Target, a DUF4157 domain-containing protein from Verrucomicrobiaceae: MIIPLGLALTLASGIAPVTSRWAQDQERRILAEGKPLEAQDLAFAAELEIESPEGIRVLEINPIPTPLPQPVLKLAESWGFPVFAPAGMTLGRGIYILHGHSRVMRHELVHVAQYQRLGGIGPFMKQYLMECLFHGYFAAPLEEEARVRSEE

Starting design, a 70-residue minibinder: NFSFTKEEKKSLEKVAKAMIKFLRDELGLDPKKIKELEKKRKEAFDNDDDEAIIELLAELFFLVVKLFNQ

Modelled complex:
Amino acid sequence: MIIPLGLALTLASGIAPVTSRWAQDQERRILAEGKPLEAQDLAFAAELEIESPEGIRVLEINPIPTPLPQPVLKLAESWGFPVFAPAGMTLGRGIYILHGHSRVMRHELVHVAQYQRLGGIGPFMKQYLMECLFHGYFAAPLEEEARVRSEE
Amino acid sequence: NFSFTKEEKKSLEKVAKAMIKFLRDELGLDPKKIKELEKKRKEAFDNDDDEAIIELLAELFFLVVKLFNQ
Repeated sequence: MIIPLGLALTLASGIAPVTSRWAQDQERRILAEGKPLEAQDLAFAAELEIESPEGIRVLEINPIPTPLPQPVLKLAESWGFPVFAPAGMTLGRGIYILHGHSRVMRHELVHVAQYQRLGGIGPFMKQYLMECLFHGYFAAPLEEEARVRSEE
Repeated sequence: NFSFTKEEKKSLEKVAKAMIKFLRDELGLDPKKIKELEKKRKEAFDNDDDEAIIELLAELFFLVVKLFNQ
């Protein structure tokens, strides 16, 4: 059974603005502190039709920031939900990469293309939340696209 | 750390109320637990306690998912 559409829309409309503002703050940090893409990653960004890919920034960091406090993460884990320390995270045109995990760069660049296609952080977060609510955590189409296209 | 704006808190409280209503009316959660969740909601939002708000929303989300037997 999936969550009723009316409830899902209420959740998305209330939560997406908060996650969007958090993501904009993270993007601002990454754009200020990060480094430009390496040549091979620029080439892949061009294949993805990302506009002005020289403006993308990457910040290697440990750990990658999360808006969720540790007790909430432990609670989710105790209920059997996957709580992953991400190896990469894309927020608009900023990319966090966990130290030693540059192999996920292609996956994160697909997310940059998705942000562009959807029209920015706000529309992306609303779409992503709706996908997770209707399809479940692992089956969100935006994540499936990133997995598939990163292999191309 | 991240903090919510006043506008965001108004929206998040609407979310919390909708989830508690759903748990009560559609999923039939124990009335004692419903009373506990309503008390937590009132305290978290009345005190502008950002961490308590996040913890409540997470608890509400997981209760909804658990009762669906996902």

The site was largely hydrophobic. It ran from the target's N-terminal loop (M1 to P4) along a helical stretch bearing L7, L11, G14, I15, V18, R21 and W22, and took in a second patch from P67 to F81. The binder's N-terminal loop and helix 1 lay against the helical stretch, while its helix 3 crossed the second patch and reached the target's N-terminus. All structures and mutation effects were inferred from computation, not measured. Each design was compared with the reference, the best sequence up to that point.

For the F4R variant, predicted affinity declined sharply. F4, in the binder's N-terminal loop, had rested on target V18, and with arginine there the binder could not be placed reliably. Valine offers a charged group no partner, so the loss of a hydrophobic contact was the likely cause.

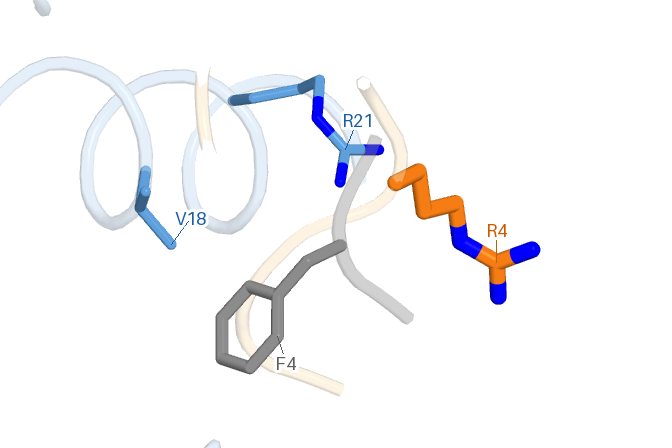
F4R laid onto the reference pose near target V18 and R21, with the old side chain gray, the new one orange and target residues blue. These views use one predicted model apiece and draw its polar contacts as dashes; the text counts only contacts that most of the models share.

With S3E/E8L/V65A, binding dropped steeply, per the model, and no dependable pose emerged. Binder S3 had made a backbone hydrogen bond to target R21, E8 in helix 1 had formed a salt bridge with that arginine, and V65 in helix 3 had touched target F81. Leucine cannot pair with a charge and alanine has less reach than valine, but their effects were not separated.

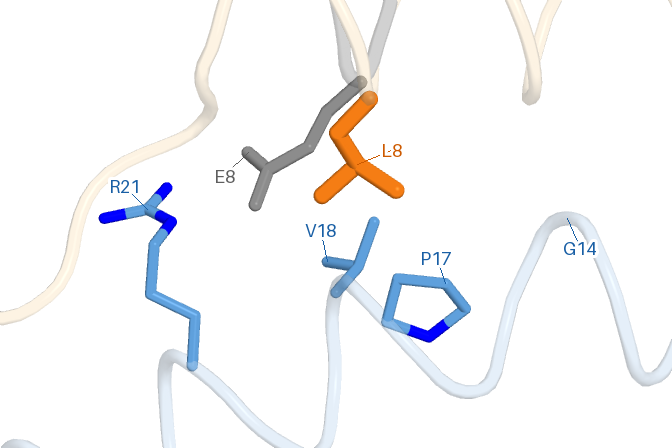
E8L laid onto the reference pose, with target G14, P17, V18 and R21.

The E51R/I54K/L63I variant showed essentially unchanged predicted binding and was not kept. Along binder helix 3, R51 only grazed target P69 and P71, as the glutamate had, and K54 preserved the contact with P69, plausibly through its aliphatic stem. Binder I63 met target W79 more fully than the leucine had, with no net benefit.

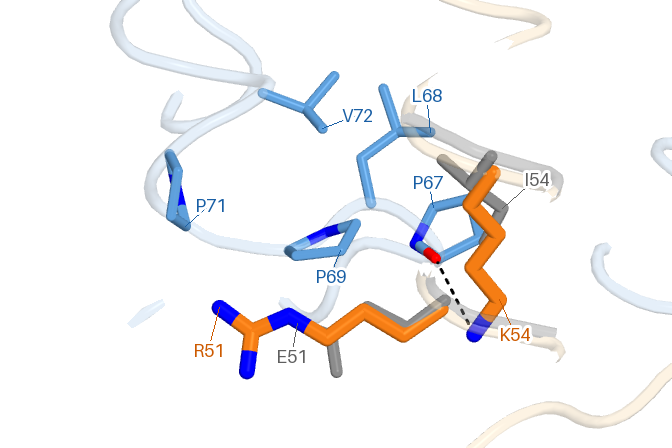
I54K and E51R beside target P67, P69, P71 and V72.

Given E8Q/E51R/E55M, the binder was expected to bind far worse, and its placement became uncertain. Glutamine removed the charge that binder E8 had paired with target R21, while methionine replaced a glutamate lying against target V72. Since E51R had been tolerated in the previous combination, suspicion fell on the other two mutations.

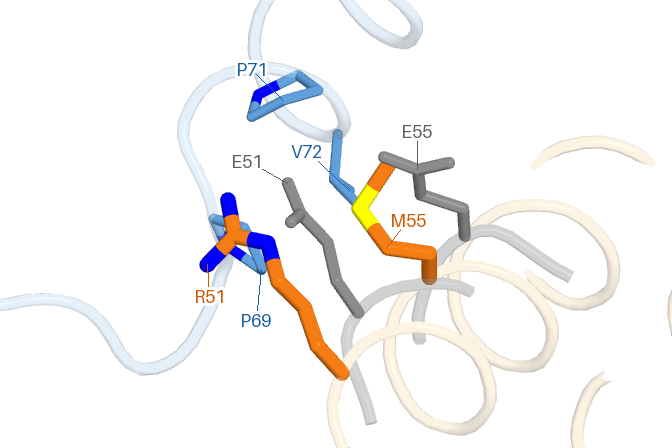
E55M and E51R near target P69, P71 and V72.

F2M/E8M/V65Y left the binder's predicted hold looser than that of the reference. The design gave up the F2 ring that had lain against target V18, R21 and W22, removed the acid facing R21, and put a bulky tyrosine where valine had met target F81. Any of these could have contributed, and there was no trustworthy pose to distinguish them.

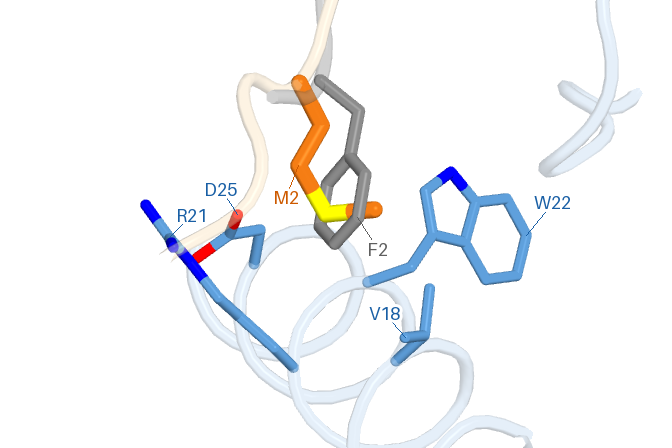
F2M with target V18, R21, W22 and D25.

For the K40E variant, computed affinity held steady, and the starting design remained the reference. Neither lysine nor glutamate at this position in binder helix 2 made a lasting contact with the target, which probably explained the indifference to a charge reversal.

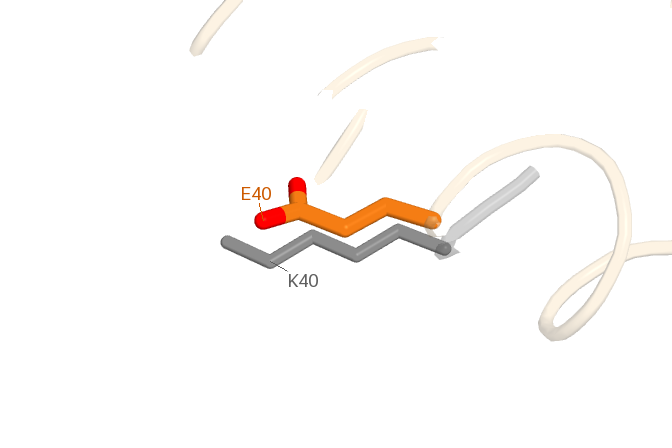
K40E, with no target residue close enough to be drawn.

With F68Y, modelled binding rose greatly, and this design became the reference. Near the end of binder helix 3, phenylalanine had touched target M1 and I3, whereas tyrosine lay on I3 and P4. The pose shifted, bringing binder S11 onto target G14 and binder F61 onto target I3, while binder N69 hydrogen-bonded to the backbone of target I2. Tyrosine keeps an aromatic face and adds a polar tip, which may have favored this seating against the loop, although no hydrogen bond was seen for the hydroxyl itself.

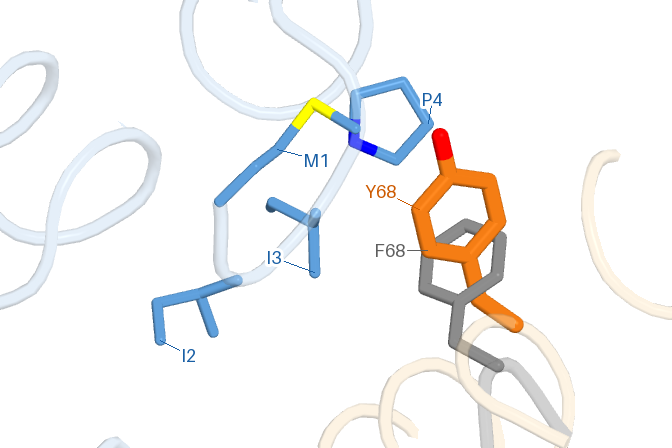
F68Y beside target M1, I2, I3 and P4, with the old binder laid onto the new pose.

The S3D/V15T/I54M variant showed much reduced binding in the prediction. In helix 1, binder V15 had covered target L11 and G14, but the more polar threonine kept only L11. Binder M54 lost the isoleucine's contacts with target P71 and L75, and D3 merely brushed target R21, without the earlier backbone hydrogen bond. In the shifted pose, binder F2 also left target V18 and R21, so the damage appeared widespread.

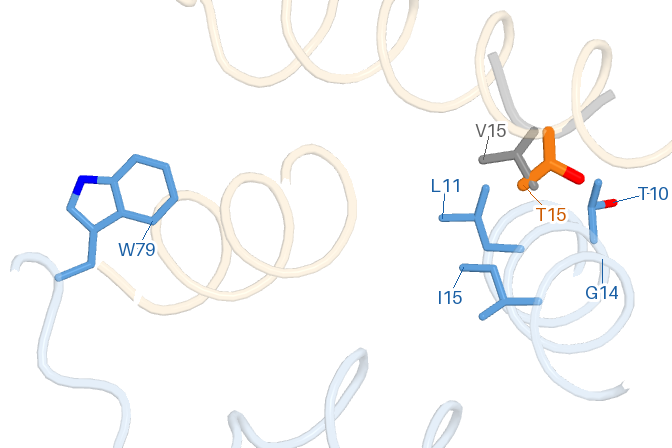
V15T among target T10, L11, G14, I15 and W79.

Given F2S/M19L/L57K, the binder was predicted to bind far worse, with no reliable pose. Serine was probably too small to replace binder F2, which in this reference reached target V18, R21, W22, P69 and V72. M19L also reshaped a contact with target L11, and L57K put a charge where leucine had met target L75, so no single mutation could be blamed.

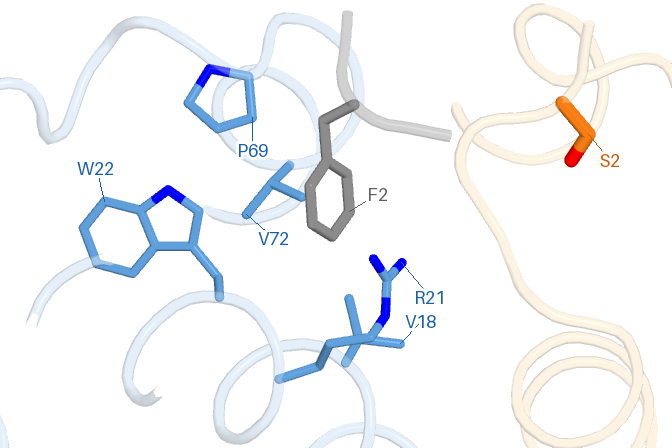
F2S laid onto the reference pose, with target V18, R21, W22, P69 and V72.

S11E/L27K/Y68S loosened the modelled hold on the target. Binder S68 only skimmed target I2 and I3, where tyrosine had sat against I3 and P4, and both the binder's F61 contact with I3 and its N69 hydrogen bond disappeared. Binder E11 made little contact with target G14, and position 27 had no stable partner before or after. The pattern suggested, without isolating it, that the ring at 68 supported its neighbors' contacts.

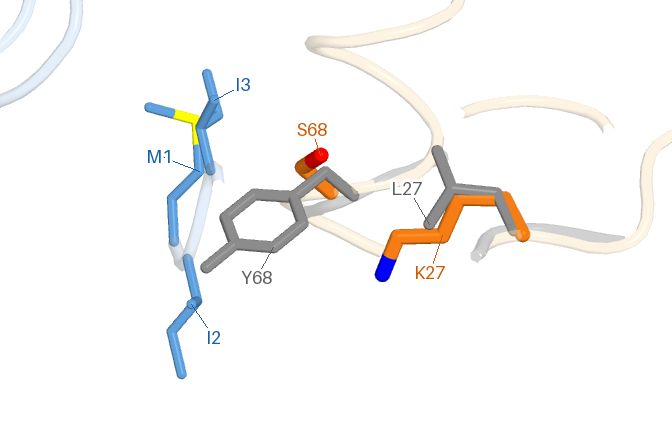
Y68S and L27K with target M1, I2 and I3, the old binder laid onto the new pose.

For the L12H variant, predicted affinity declined steeply, and the binder's position could not be established. L12 in binder helix 1 had only lightly touched target G14 and I15 in the reference, so its direct contacts did not explain so large a loss. A polar ring may have been hard to accommodate there, or may have disturbed the binder's own packing.

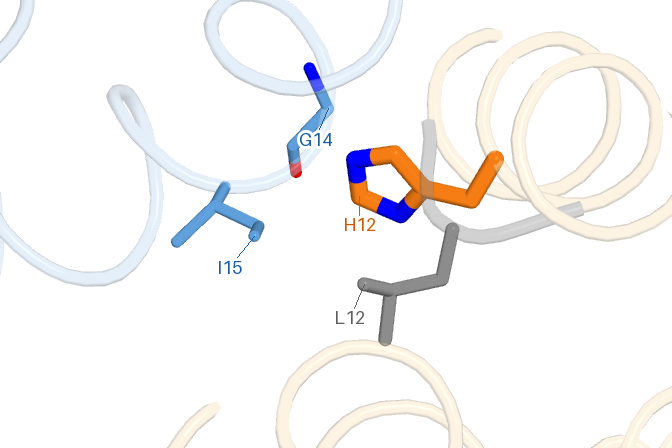
L12H near target G14 and I15.

With I54M alone, binding dropped sharply, per the model. The binder's isoleucine had rested on target P71 and L75, while methionine settled on P69. The pose moved, and binder T5, S11 and F61 lost their contacts with target R21, G14 and I3, respectively. In this background, the branched side chain seemed to help hold helix 3 in place.

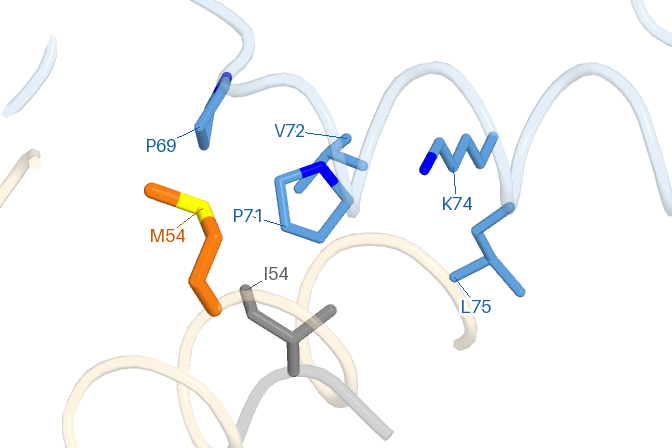
I54M beside target P69, P71, V72, K74 and L75.

The F2M variant showed reduced predicted binding. Methionine kept target V18 and W22 but no longer reached R21, P69 or V72, and binder F61 came away from target I3. As a single mutation, it gave direct evidence for phenylalanine here, whose broad, rigid ring presumably covered the patch better than a flexible chain.

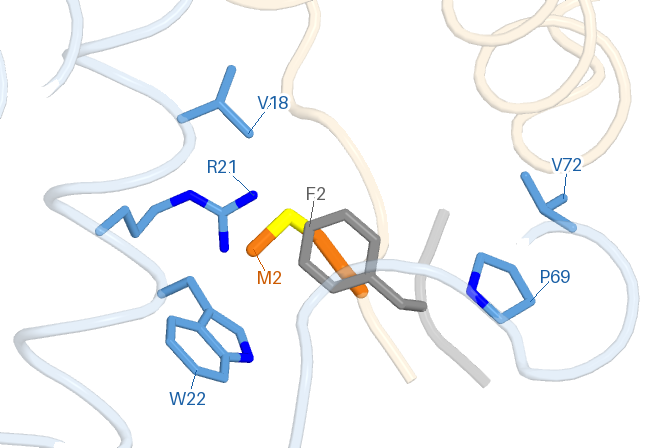
F2M with target V18, R21, W22, P69 and V72.

Given S11E/L57F/Y68I, the binder was expected to bind much worse. Binder I68 touched target M1 and I3 but missed P4, F57 lost the leucine's contact with target L75, and E11 scarcely met target G14. The pose shifted, and as in the design carrying Y68S, binder F61 lost target I3 and N69 lost its hydrogen bond. Both designs also carried S11E, so the cost could not be assigned to position 68 alone.

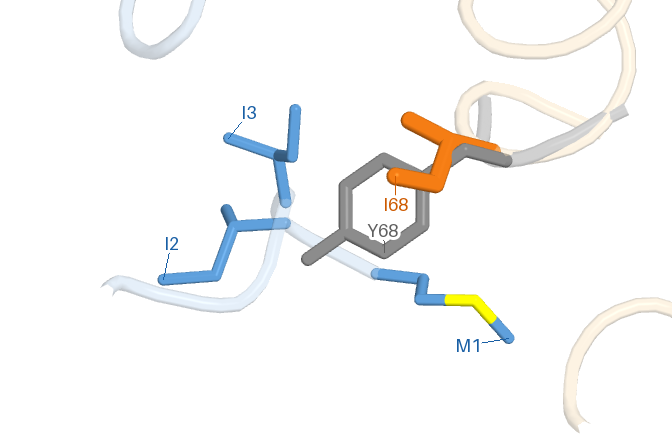
Y68I near target M1, I2 and I3, with the old binder laid onto the new pose.

I54M/E55I/L60Q left the predicted hold tighter, and all three mutations joined F68Y in the new reference. Binder M54 again moved to target P69, but now I55 covered target P71, whereas E55 had made no lasting contact. Binder E59 gained target L75 and binder K66 gained target W79, while position 60 stayed off the interface. Since I54M alone had been harmful, one or both of its companions made the difference. A plausible reading was that hydrophobic I55 took over the proline that position 54 had vacated, though an indirect effect of Q60 was not excluded.

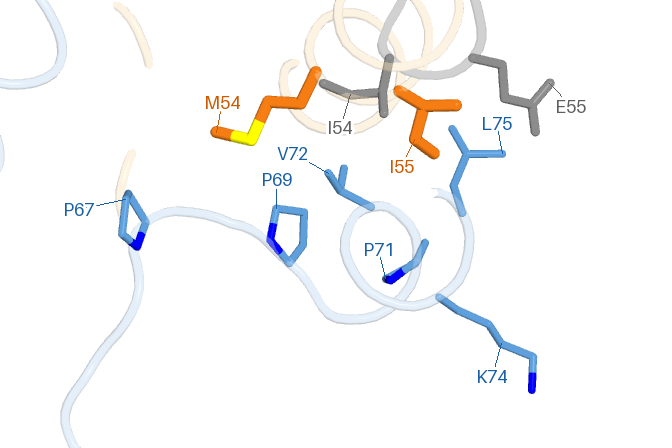
I54M and E55I beside target P67, P69, P71, V72 and L75.

For the F2M/E8D/F22L variant, computed affinity declined greatly. Binder D8 retained the salt bridge with target R21, and M2 gained a backbone hydrogen bond with target P67, but M2 lost R21 and the hydrogen bonds from binder S3 and S11 disappeared. In helix 1, L22 hardly reached target L7, where phenylalanine had covered both P4 and L7. The new contacts at the binder's N-terminus apparently could not offset the combined loss of rings and shortening of the acid.

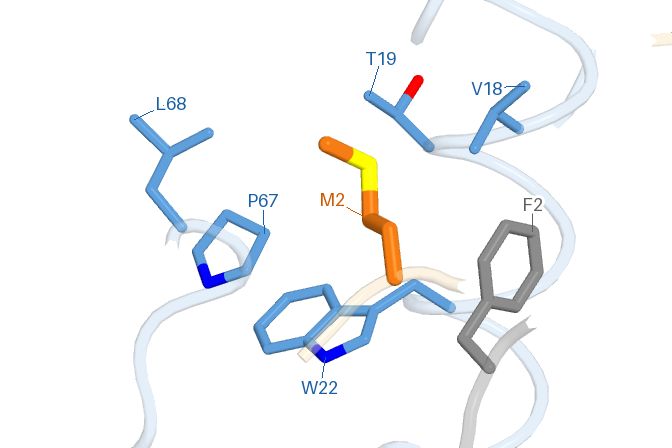
F2M with target V18, T19, W22, P67 and L68, the old binder laid onto the new pose.

With V65I, modelled binding held steady, and the mutation was not carried forward. The larger side chain in binder helix 3 touched target F81 instead of I2, while binder Y68 picked up I2. This looked like an even exchange of hydrophobic contacts.

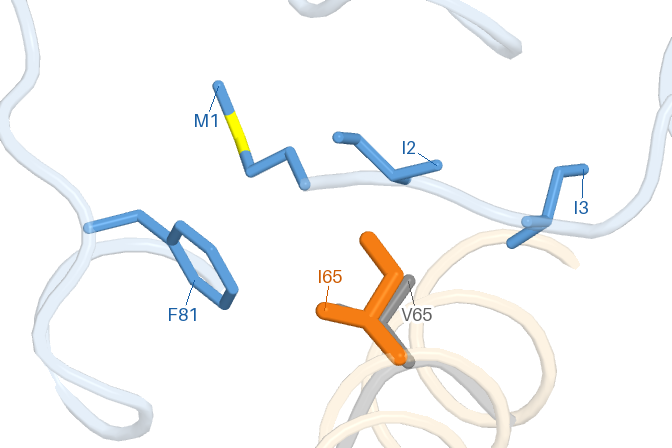
V65I near target M1, I2, I3 and F81.

The F62I variant showed about the same predicted binding, leaving the reference in place. Isoleucine in binder helix 3 kept target L75 and W79 and lost A76, while binder V15 gained target I15. An aliphatic side chain therefore seemed sufficient at position 62.

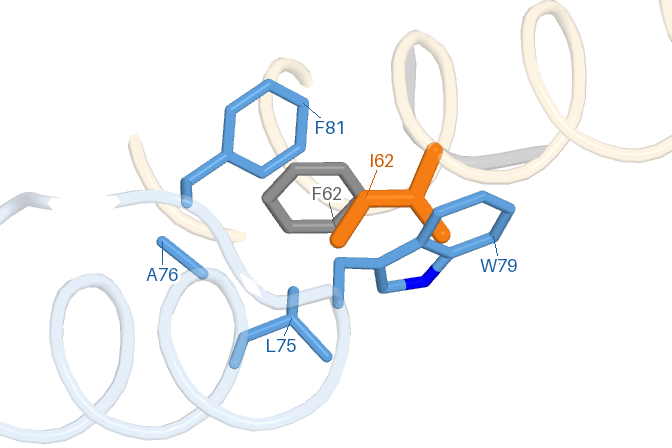
F62I beside target L75, A76, W79 and F81.

Given A18N/F22Y/Y68F, the binder was predicted to bind worse. Local contacts explained little: binder N18 remained marginal near target T10, Y22 kept target P4 and L7, and F68 touched the target loop from M1 to P4. Elsewhere, binder V15 and F61 lost target L11, and binder E59 lost target L75. The result agreed with the earlier preference for tyrosine at 68, although the polar groups added to helix 1 could also have contributed.

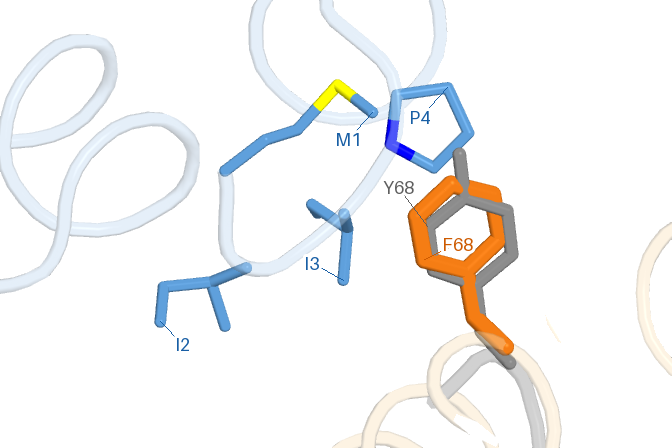
Y68F beside target M1, I2, I3 and P4.

The best design overall carried I54M/E55I/L60Q/F68Y, had a confidently modelled interface, and was predicted to bind far better than the start: NFSFTKEEKKSLEKVAKAMIKFLRDELGLDPKKIKELEKKRKEAFDNDDDEAIMILLAEQFFLVVKLYNQ

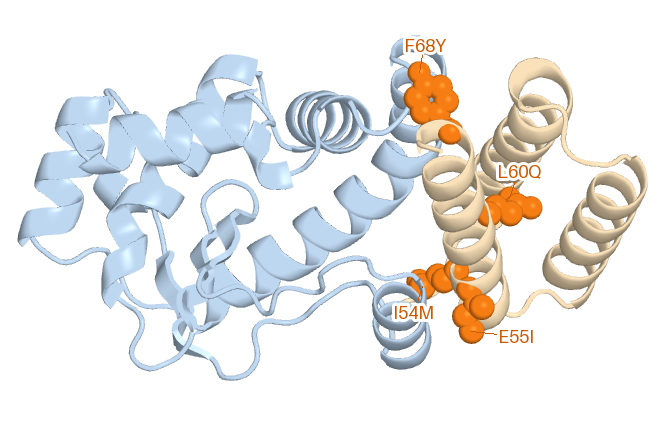
The final complex, with the target pale blue, the binder pale orange and the side chains that differ from the start as orange spheres.

Taken together, the predictions favored a binder with aromatic residues at both ends of the site. At one end, binder F2 and F4 covered target V18, with F2 extending to R21 and W22, and a single replacement of either was costly. Beside them, binder S3 and E8 held target R21 through a backbone hydrogen bond and a salt bridge. Every design that altered E8 fared worse, though none altered it alone. At the other end, the target's N-terminal loop favored tyrosine at binder position 68, the clearest single gain, accompanied by binder F22, F61 and the N69 hydrogen bond.

Between these ends, the predictions favored keeping binder L12, V15 and M19 nonpolar against the target helix from L11 to V18. Target P69 and P71 were best served by binder M54 and I55, introduced together with Q60, while binder positions 62 and 65 accepted isoleucine and position 40 tolerated a charge reversal. The changes to avoid, on this computed evidence, were arginine at binder position 4, histidine at 12, loss of the ring at 2, replacement of the tyrosine at 68, and I54M without its companion mutations.